The binder covered a mixed surface on bS16, a protein of the small ribosomal subunit. Strands supplied aromatic and basic side chains, neighbouring loops offered prolines and polar groups, and a helical stretch completed the site. All complexes described here were computer models, and every binding outcome was a prediction drawn from them, not a measurement.

Target sequence: MVKIRLRRVGAKHRPSYRVVVADSRSPRDGRFIEIIGHYNPLTDPSTVNINEEKALKWLKLGAQPTDTVYSLLRKSGIMDKSEHREGSKREAIADKETK

Starting binder sequence: MIEKLEKMSPKEQMAFHKKIAKKSKEARILGKTAERKYKRHLKAGDKEKAIDTLRMFILTMLEVLEDMQ

A model of the two together, with the target as the first chain:
Amino acid sequence: MVKIRLRRVGAKHRPSYRVVVADSRSPRDGRFIEIIGHYNPLTDPSTVNINEEKALKWLKLGAQPTDTVYSLLRKSGIMDKSEHREGSKREAIADKETK
Amino acid sequence: MIEKLEKMSPKEQMAFHKKIAKKSKEARILGKTAERKYKRHLKAGDKEKAIDTLRMFILTMLEVLEDMQ
């Protein structure tokens, strides 16, 4: 089973996290398949930077976000696009904005 | 875990937040930031964002701290 979860990075005094795709059987800080974003909760407002294309790709493949990652994807608007995929015609066009 | 957090009162969530913040220096640093944001949102009258701030901290720590798994 493939999960989308947080991986700890950053210095001891400046923790931050990467959003990664990994096998659920892998250790939390062990092997991962792909990095799709970054989450820094120390900033105000929090820094959330998730690659929309990569996130949507893995969600379509059945990757399961953790509760934390799901909340980040929702705040970034990515879950709305994923959930509306079946009936979307304008959302798909919106996904092609410049990156 | 979201279901469990939703059943907790704000007082219970803050107590749980403080318990988590003692687990490491990392958790303490992030916990202080989350508490500051929580208070800022309450002052602005945005109770939903304030509660969300605590939930995000708790969920993040439960996910990344090995002692909580």
């Amino acid at each position: 089973m493939v999960k989308i979860r947080l991986r700890r990075v950053g210095a001891k005094h400046r923790p931050s996290y990467r959003v990664v795709v990994a096998d659920s059987r892998s250790p939390r800080d062990g092997r991962f398949i792909e990095i799709i974003g970054h989450y820094n909760p120390l900033t105000d407002p929090s820094t959330v930077n998730i690659n929309e294309e990569k996130a949507l790709k893995w969600l379509k493949l059945g990757a399961q976000p953790t509760d934390t990652v799901y909340s980040l994807l929702r705040k970034s608007g990515i879950m709305d696009k994923s959930e509306h995929r079946e009936g979307s015609k304008r959302e798909a066009i919106a996904d092609k904005e410049t990156k | 875990m979201i279901e469990k957090l939703e059943k907790m009162s704000p007082k219970e969530q803050m107590a749980f937040h403080k318990k988590i913040a003692k687990k490491s220096k990392e958790a303490r640093i992030l916990g202080k930031t989350a508490e500051r944001k929580y208070k800022r949102h309450l002052k602005a009258g945005d109770k939903e964002k304030a509660i969300d701030t605590l939930r995000m901290f708790i969920l993040t720590m439960l996910e990344v701290l090995e002692d909580m798994q």

The 69-residue binder met the target mainly through its third and fourth helices. Helix 3 ran from the target's Arg8 and Pro15 to the loop spanning Pro41 to Ser46. Helix 4 lay against the target's Leu6, Tyr17 and Tyr39 and the stretch from Thr66 to Lys75. This design served as the first lead.

The first round made the substitution T60N in helix 4, and it was predicted to be damaging. The binder's Thr60 had rested against the target's Tyr17 and Tyr39, whereas asparagine formed a hydrogen bond to Tyr39 without that packing. The binder's Glu26 and Leu30 also lost their contacts with Tyr17, and its Met1 lost a hydrogen bond to the target's Asp67. In this model, the polar contact apparently did not repay the wider loosening.

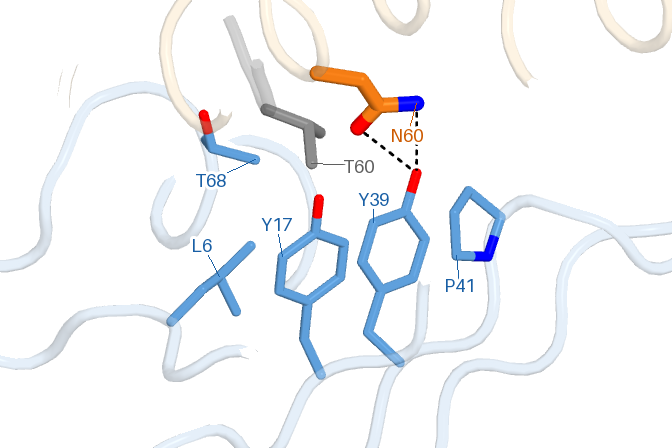
T60N near the target's Tyr17 and Tyr39, with the old side chain in gray, the new one in orange and target residues in blue. Throughout, dashed lines are the polar contacts of just the one model drawn; the discussion ignores those that don't recur across predictions.

R40H, in helix 3, was predicted to be tolerated. The binder's Arg40 had formed a salt bridge with the target's Asp44, which the shorter, mostly uncharged histidine did not keep. A bridge from the binder's Glu66 to the target's Arg28 disappeared too. These charge pairs seemed to contribute little, as is common where water competes for them. With no gain, the lead stayed as it was.

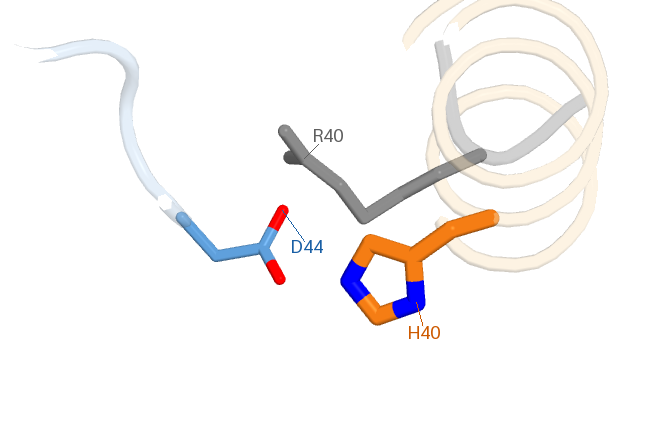
R40H shown with the target's Asp44.

Next came Q13L in helix 2, which was predicted to be advantageous. Neither glutamine nor leucine made lasting contact with the target, so the contacts did not explain the gain. Leucine favors helices and may have steadied the binder's own fold. This variant became the current lead.

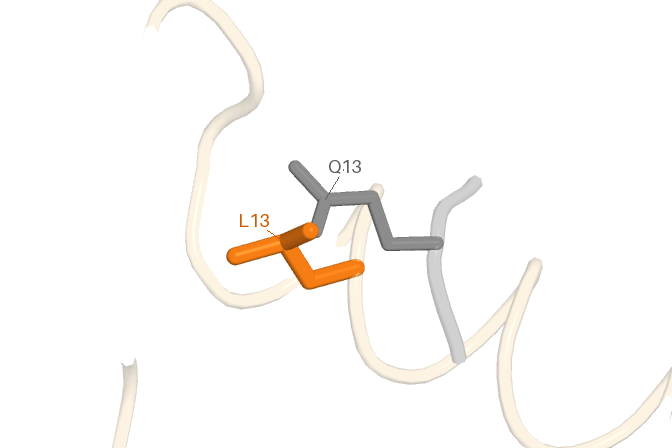
Q13L, with no target residue near enough to be drawn.

At the binder's amino terminus, M1F was predicted to be damaging. Met1 had made a backbone hydrogen bond with the target's Asp67, while phenylalanine only brushed that residue. A rigid aromatic ring has little to offer a carboxylate, and it may have moved the chain end out of position. Methionine was retained.

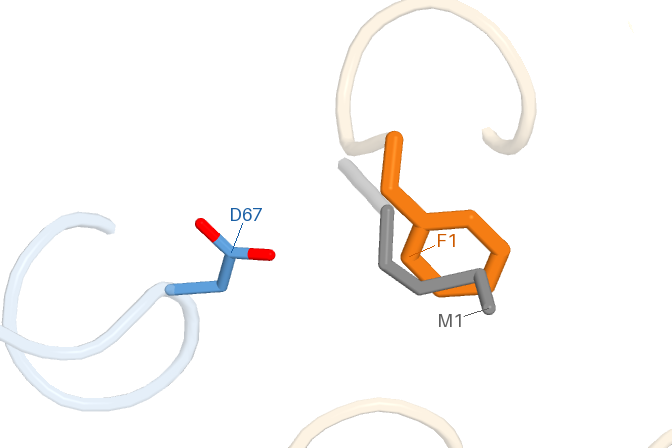
M1F shown with the target's Asp67.

The prediction for M56Y, in helix 4, was also damaging. The binder's Met56 had nestled against the target's Ser71, Leu72 and Lys75. Tyrosine still touched Ser71 and Lys75 and added a hydrogen bond to the Ser71 backbone, but it lost Leu72. A flexible, nonpolar methionine probably fitted this helical surface better than a broad ring, so the lead was unchanged.

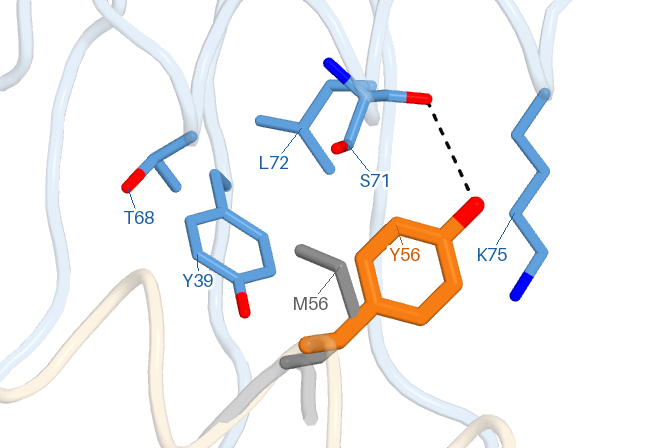
M56Y among the target's Ser71, Leu72 and Lys75.

Combining M56Y with L59I and V64G, all in helix 4, was predicted to be severely damaging. This time the binder's Tyr56 reached Ser71, Leu72 and Lys75 of the target, so losing Leu72 could not be the whole account of tyrosine's poor showing. Ile59 kept the packing and backbone hydrogen bond that leucine had made with the target's Thr68, but no longer touched its Asp67. Gly64 gave up valine's contacts with the target's Leu6 and Tyr17, and glycine also tends to weaken helices. The drop exceeded that for M56Y alone, although the extra cost could not be assigned to either added substitution. None was kept.

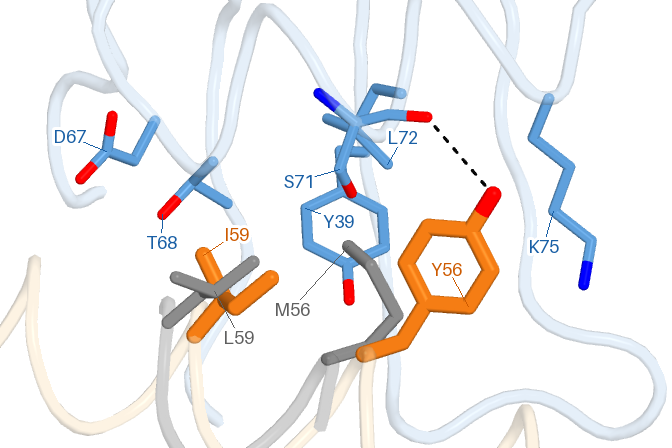
M56Y and L59I beside the target's Asp67, Thr68, Ser71, Leu72 and Lys75.

In helix 1, I2M was predicted to be tolerated. The binder's Ile2 had leaned on the target's Asp67 and Tyr70, whereas methionine merely grazed Asp67 and Ser71. Since the looser contact made little difference, close packing here seemed dispensable. The current lead kept isoleucine.

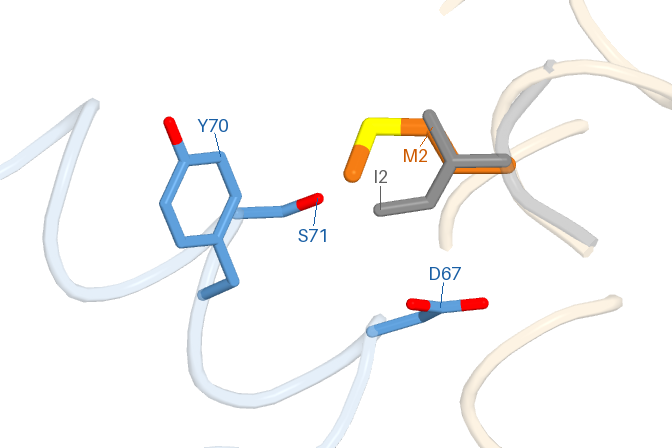
I2M near the target's Asp67, Tyr70 and Ser71, with the old binder laid onto the new pose.

The following round placed E26Y in helix 3, a substitution predicted to be damaging. The binder's Glu26 had lain against the target's Arg8 and Pro15, forming a salt bridge with Arg8 and a hydrogen bond to Tyr17. Tyrosine preserved the packing and reached the target's Lys12, but lost both polar interactions. A new salt bridge between the binder's Asp67 and the target's Arg28 did not make up the difference. This basic patch appeared to prefer a carboxylate, and Glu26 stayed.

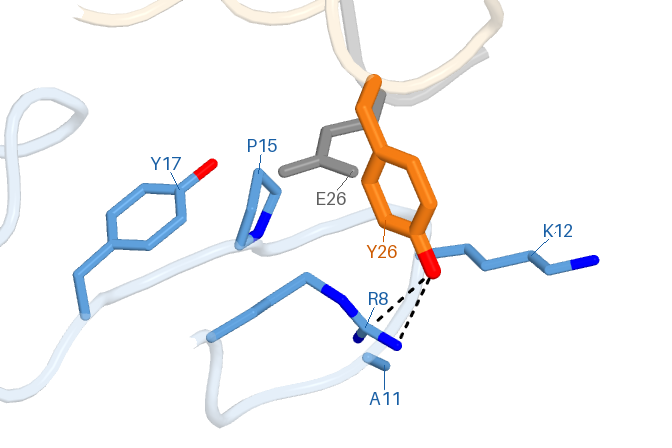
E26Y beside the target's Arg8, Lys12, Pro15 and Tyr17.

Together, L30V, K37Y and L65K were predicted to be damaging. In helix 3, the binder's Leu30 had spanned the target's Pro15, Tyr17, Pro41 and Leu42, but the shorter valine reached only Pro41. Lys37 had hydrogen bonded to the target's Ser46 and to the backbone at Pro41 and Thr43, while lying against Asp44. Tyrosine kept just the Thr43 bond and the Asp44 contact, plausibly because a hydroxyl cannot serve as many acceptors as an ammonium group. In helix 4, Lys65 lost leucine's faint contact with the target's Arg28. The losses in helix 3 looked the likelier cause, but no substitution was isolated, and the set was discarded.

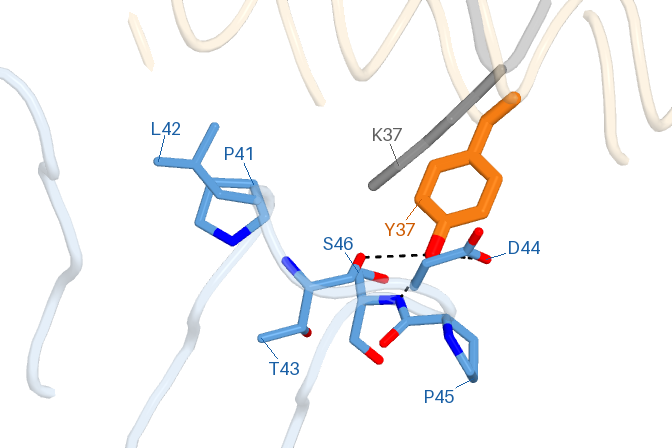
K37Y against the target loop from Pro41 to Ser46.

Back in helix 1, I2K was predicted to be tolerated. Lysine lost isoleucine's contact with the target's Tyr70, but lay against its Asp67 and made a backbone hydrogen bond there. It also brought a positive charge close to the target's Arg74. Attraction and repulsion may have cancelled, or the position may simply have mattered little. The lead did not change.

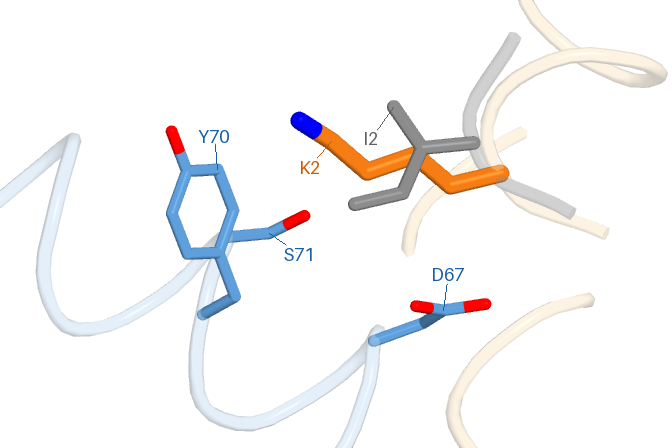
I2K near the target's Asp67, Tyr70 and Ser71.

Another substitution at that position, I2Q, was likewise predicted to be tolerated. Glutamine kept the contact with the target's Tyr70, dropped the one with its Asp67 and hydrogen bonded to Ser71. Nonpolar, charged and neutral polar residues had now fared alike, suggesting a permissive edge of the interface. Isoleucine again remained.

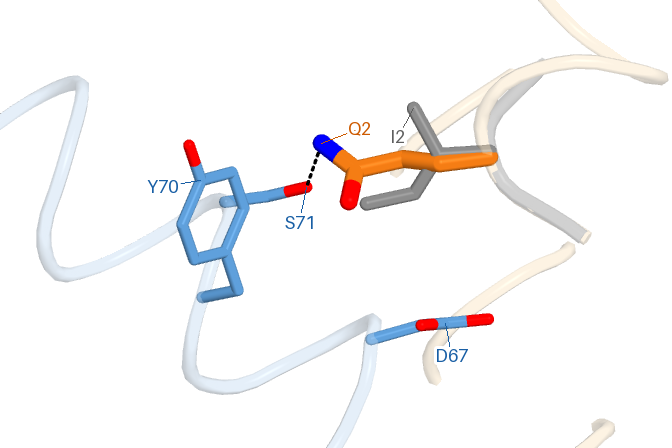
I2Q alongside the target's Asp67, Tyr70 and Ser71.

A round that joined I20L, K25P and T60N was predicted to be advantageous. The binder's residue 20, in helix 2, made no persistent target contact before or after. In helix 3, Pro25 gave up lysine's glancing contact with the target's His13. Asn60 rested against the target's Tyr17, losing the packing and hydrogen bond that threonine made with Tyr39 in the current lead. Meanwhile, the binder's Lys37 exchanged simple packing against the target's Asp44 for a salt bridge.

T60N had been damaging alone in the starting design, where it lost Tyr17, so its effect may have depended on the surrounding sequence, or the other substitutions may have outweighed it. Proline near the start of a helix can fix local geometry, but no single substitution could be credited. All three were carried into the new lead.

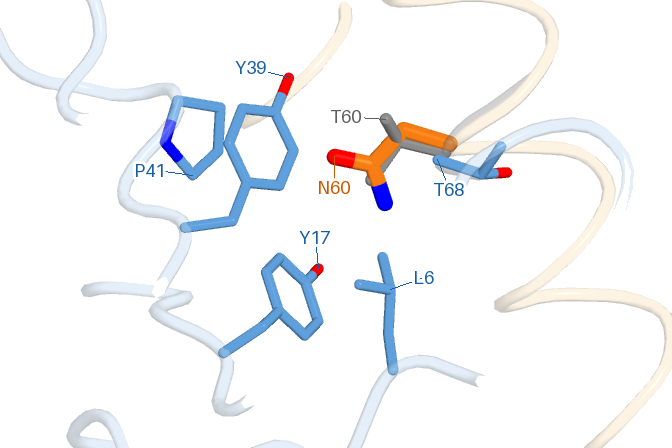
T60N among the target's Leu6, Tyr17, Tyr39, Pro41 and Thr68.

M68E, near the end of helix 4, was predicted to be advantageous. The binder's Met68 had no stable target contact, and glutamate only just reached the target's Arg28. A negative charge near that arginine may have helped, as might removing a nonpolar side chain from the chain end, but so light a contact explained little. Glu68 joined the current lead.

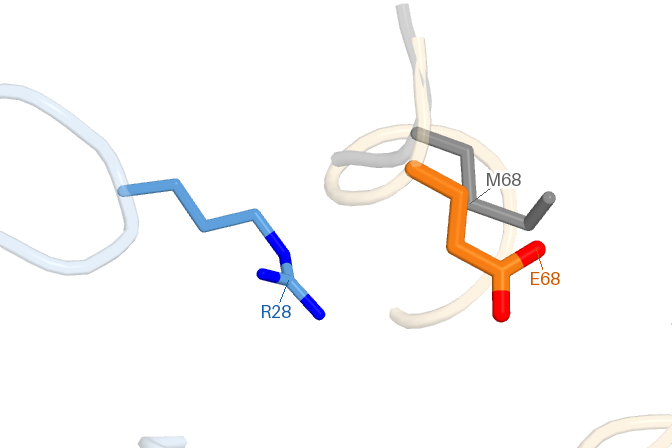
M68E shown with the target's Arg28.

The charge reversal E63R, in helix 4, was predicted to be severely damaging. The binder's Glu63 had sat against the target's Leu6 and Thr66, hydrogen bonding to the Leu6 backbone and to Thr66 and Thr68. With arginine, the binder could not be placed reliably, so no new contacts could be read. A carboxylate accepts hydrogen bonds from backbone amides and hydroxyls, while arginine is a larger, positively charged donor that probably could not fit this arrangement. Glutamate was kept.

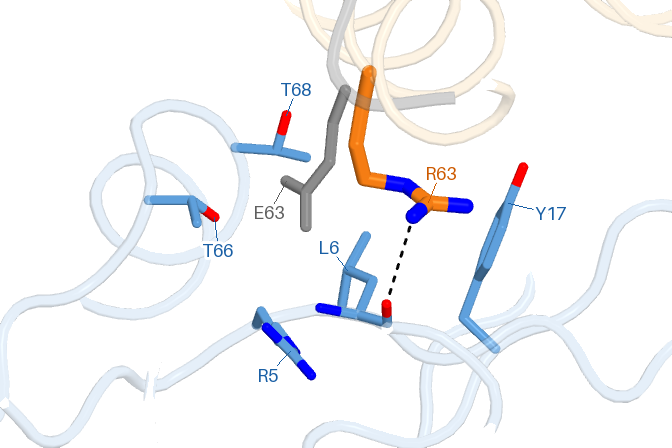
E63R near the target's Arg5, Leu6, Tyr17, Thr66 and Thr68.

K19E, a charge reversal in helix 2, was predicted to be tolerated. Neither side chain engaged the target, which suggested that charge mattered little this far from the interface. The lead retained lysine.

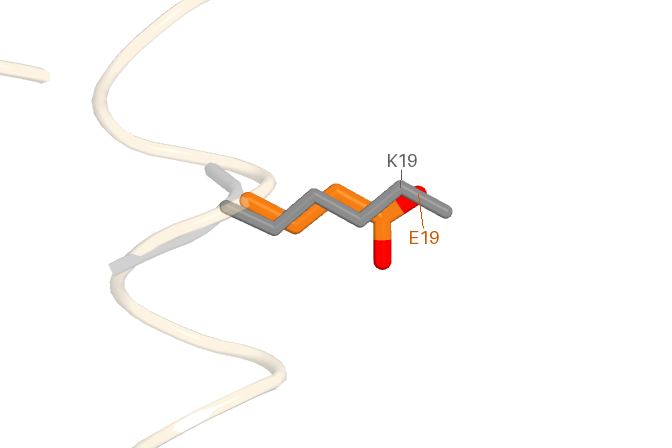
K19E, with no target residue close enough to appear.

For E48D, early in helix 4, the prediction was again that it would be tolerated. The side chain shortened while keeping its charge, and it had no sustained target contact in either form. It was not adopted.

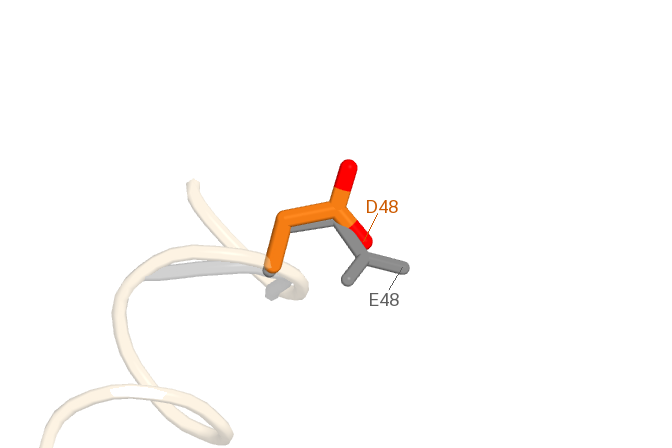
E48D, with no target residue within drawing range.

The combination of E26K, R36K and E68S was predicted to be severely damaging. No dependable binding arrangement emerged, leaving only the old contacts to interpret. The binder's Glu26 had engaged the target's Arg8, Pro15 and Tyr17, whereas Arg36 had only skimmed the target's Leu42, and Glu68 its Arg28. Lysine at position 26 would put like charges together where a salt bridge had been. That made E26K the main suspect, consistent with E26Y, although the other substitutions may have contributed. The lead was unchanged.

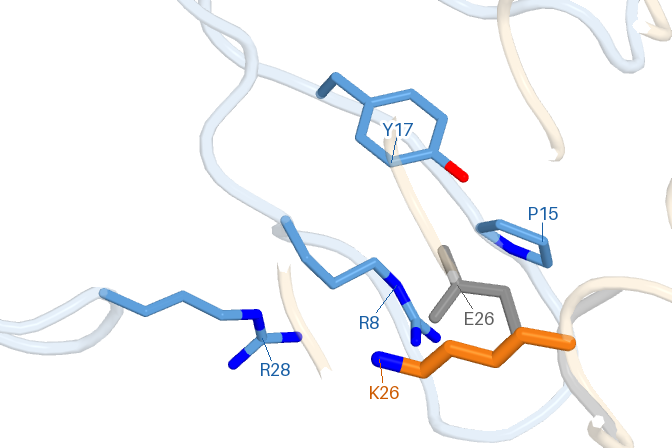
E26K near the target's Arg8, Pro15, Tyr17 and Arg28, with the variant laid onto the earlier design's pose.

The best design overall carried Q13L, I20L, K25P, T60N and M68E. It was predicted to be far better than the start, and its interface was modelled with confidence.

Final binder sequence: MIEKLEKMSPKELMAFHKKLAKKSPEARILGKTAERKYKRHLKAGDKEKAIDTLRMFILNMLEVLEDEQ

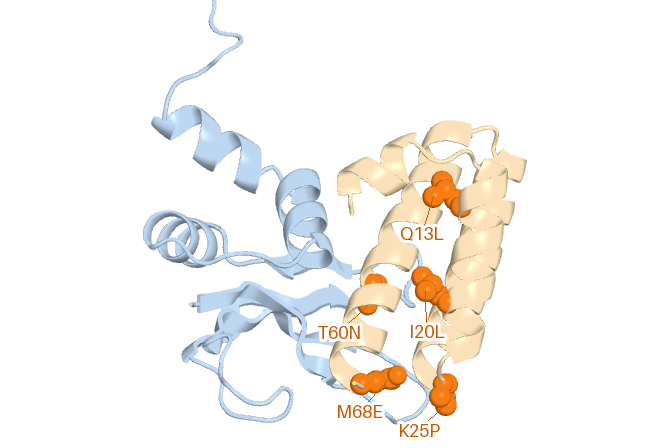
The whole final complex, with the target in pale blue, the binder in pale orange and side chains that differ from the start as orange spheres.

For this target, the predictions favored glutamate at binder position 63, accepting hydrogen bonds around the target's Leu6, Thr66 and Thr68, and at position 26, facing its Arg8 and Tyr17. Between and around these, they favored flexible methionine at 56 against the target's helix. Grouped substitutions gave weaker support for leucine at 30 by the target's prolines, leucine at 59 by Thr68, valine at 64 by Tyr17, and lysine at 37 as a donor to the Pro41 to Ser46 loop.

The modelled gains came largely from the margins or away from the target, including leucine at binder position 13 and glutamate at 68. Asparagine at 60 was favored only in combination, and positions 2, 19, 40 and 48 accepted the changes tried. The predictions argued against aromatic rings at 1, 26 and 56, against variants that trimmed the nonpolar contacts, and most strongly against positive charge in place of Glu63 and probably Glu26.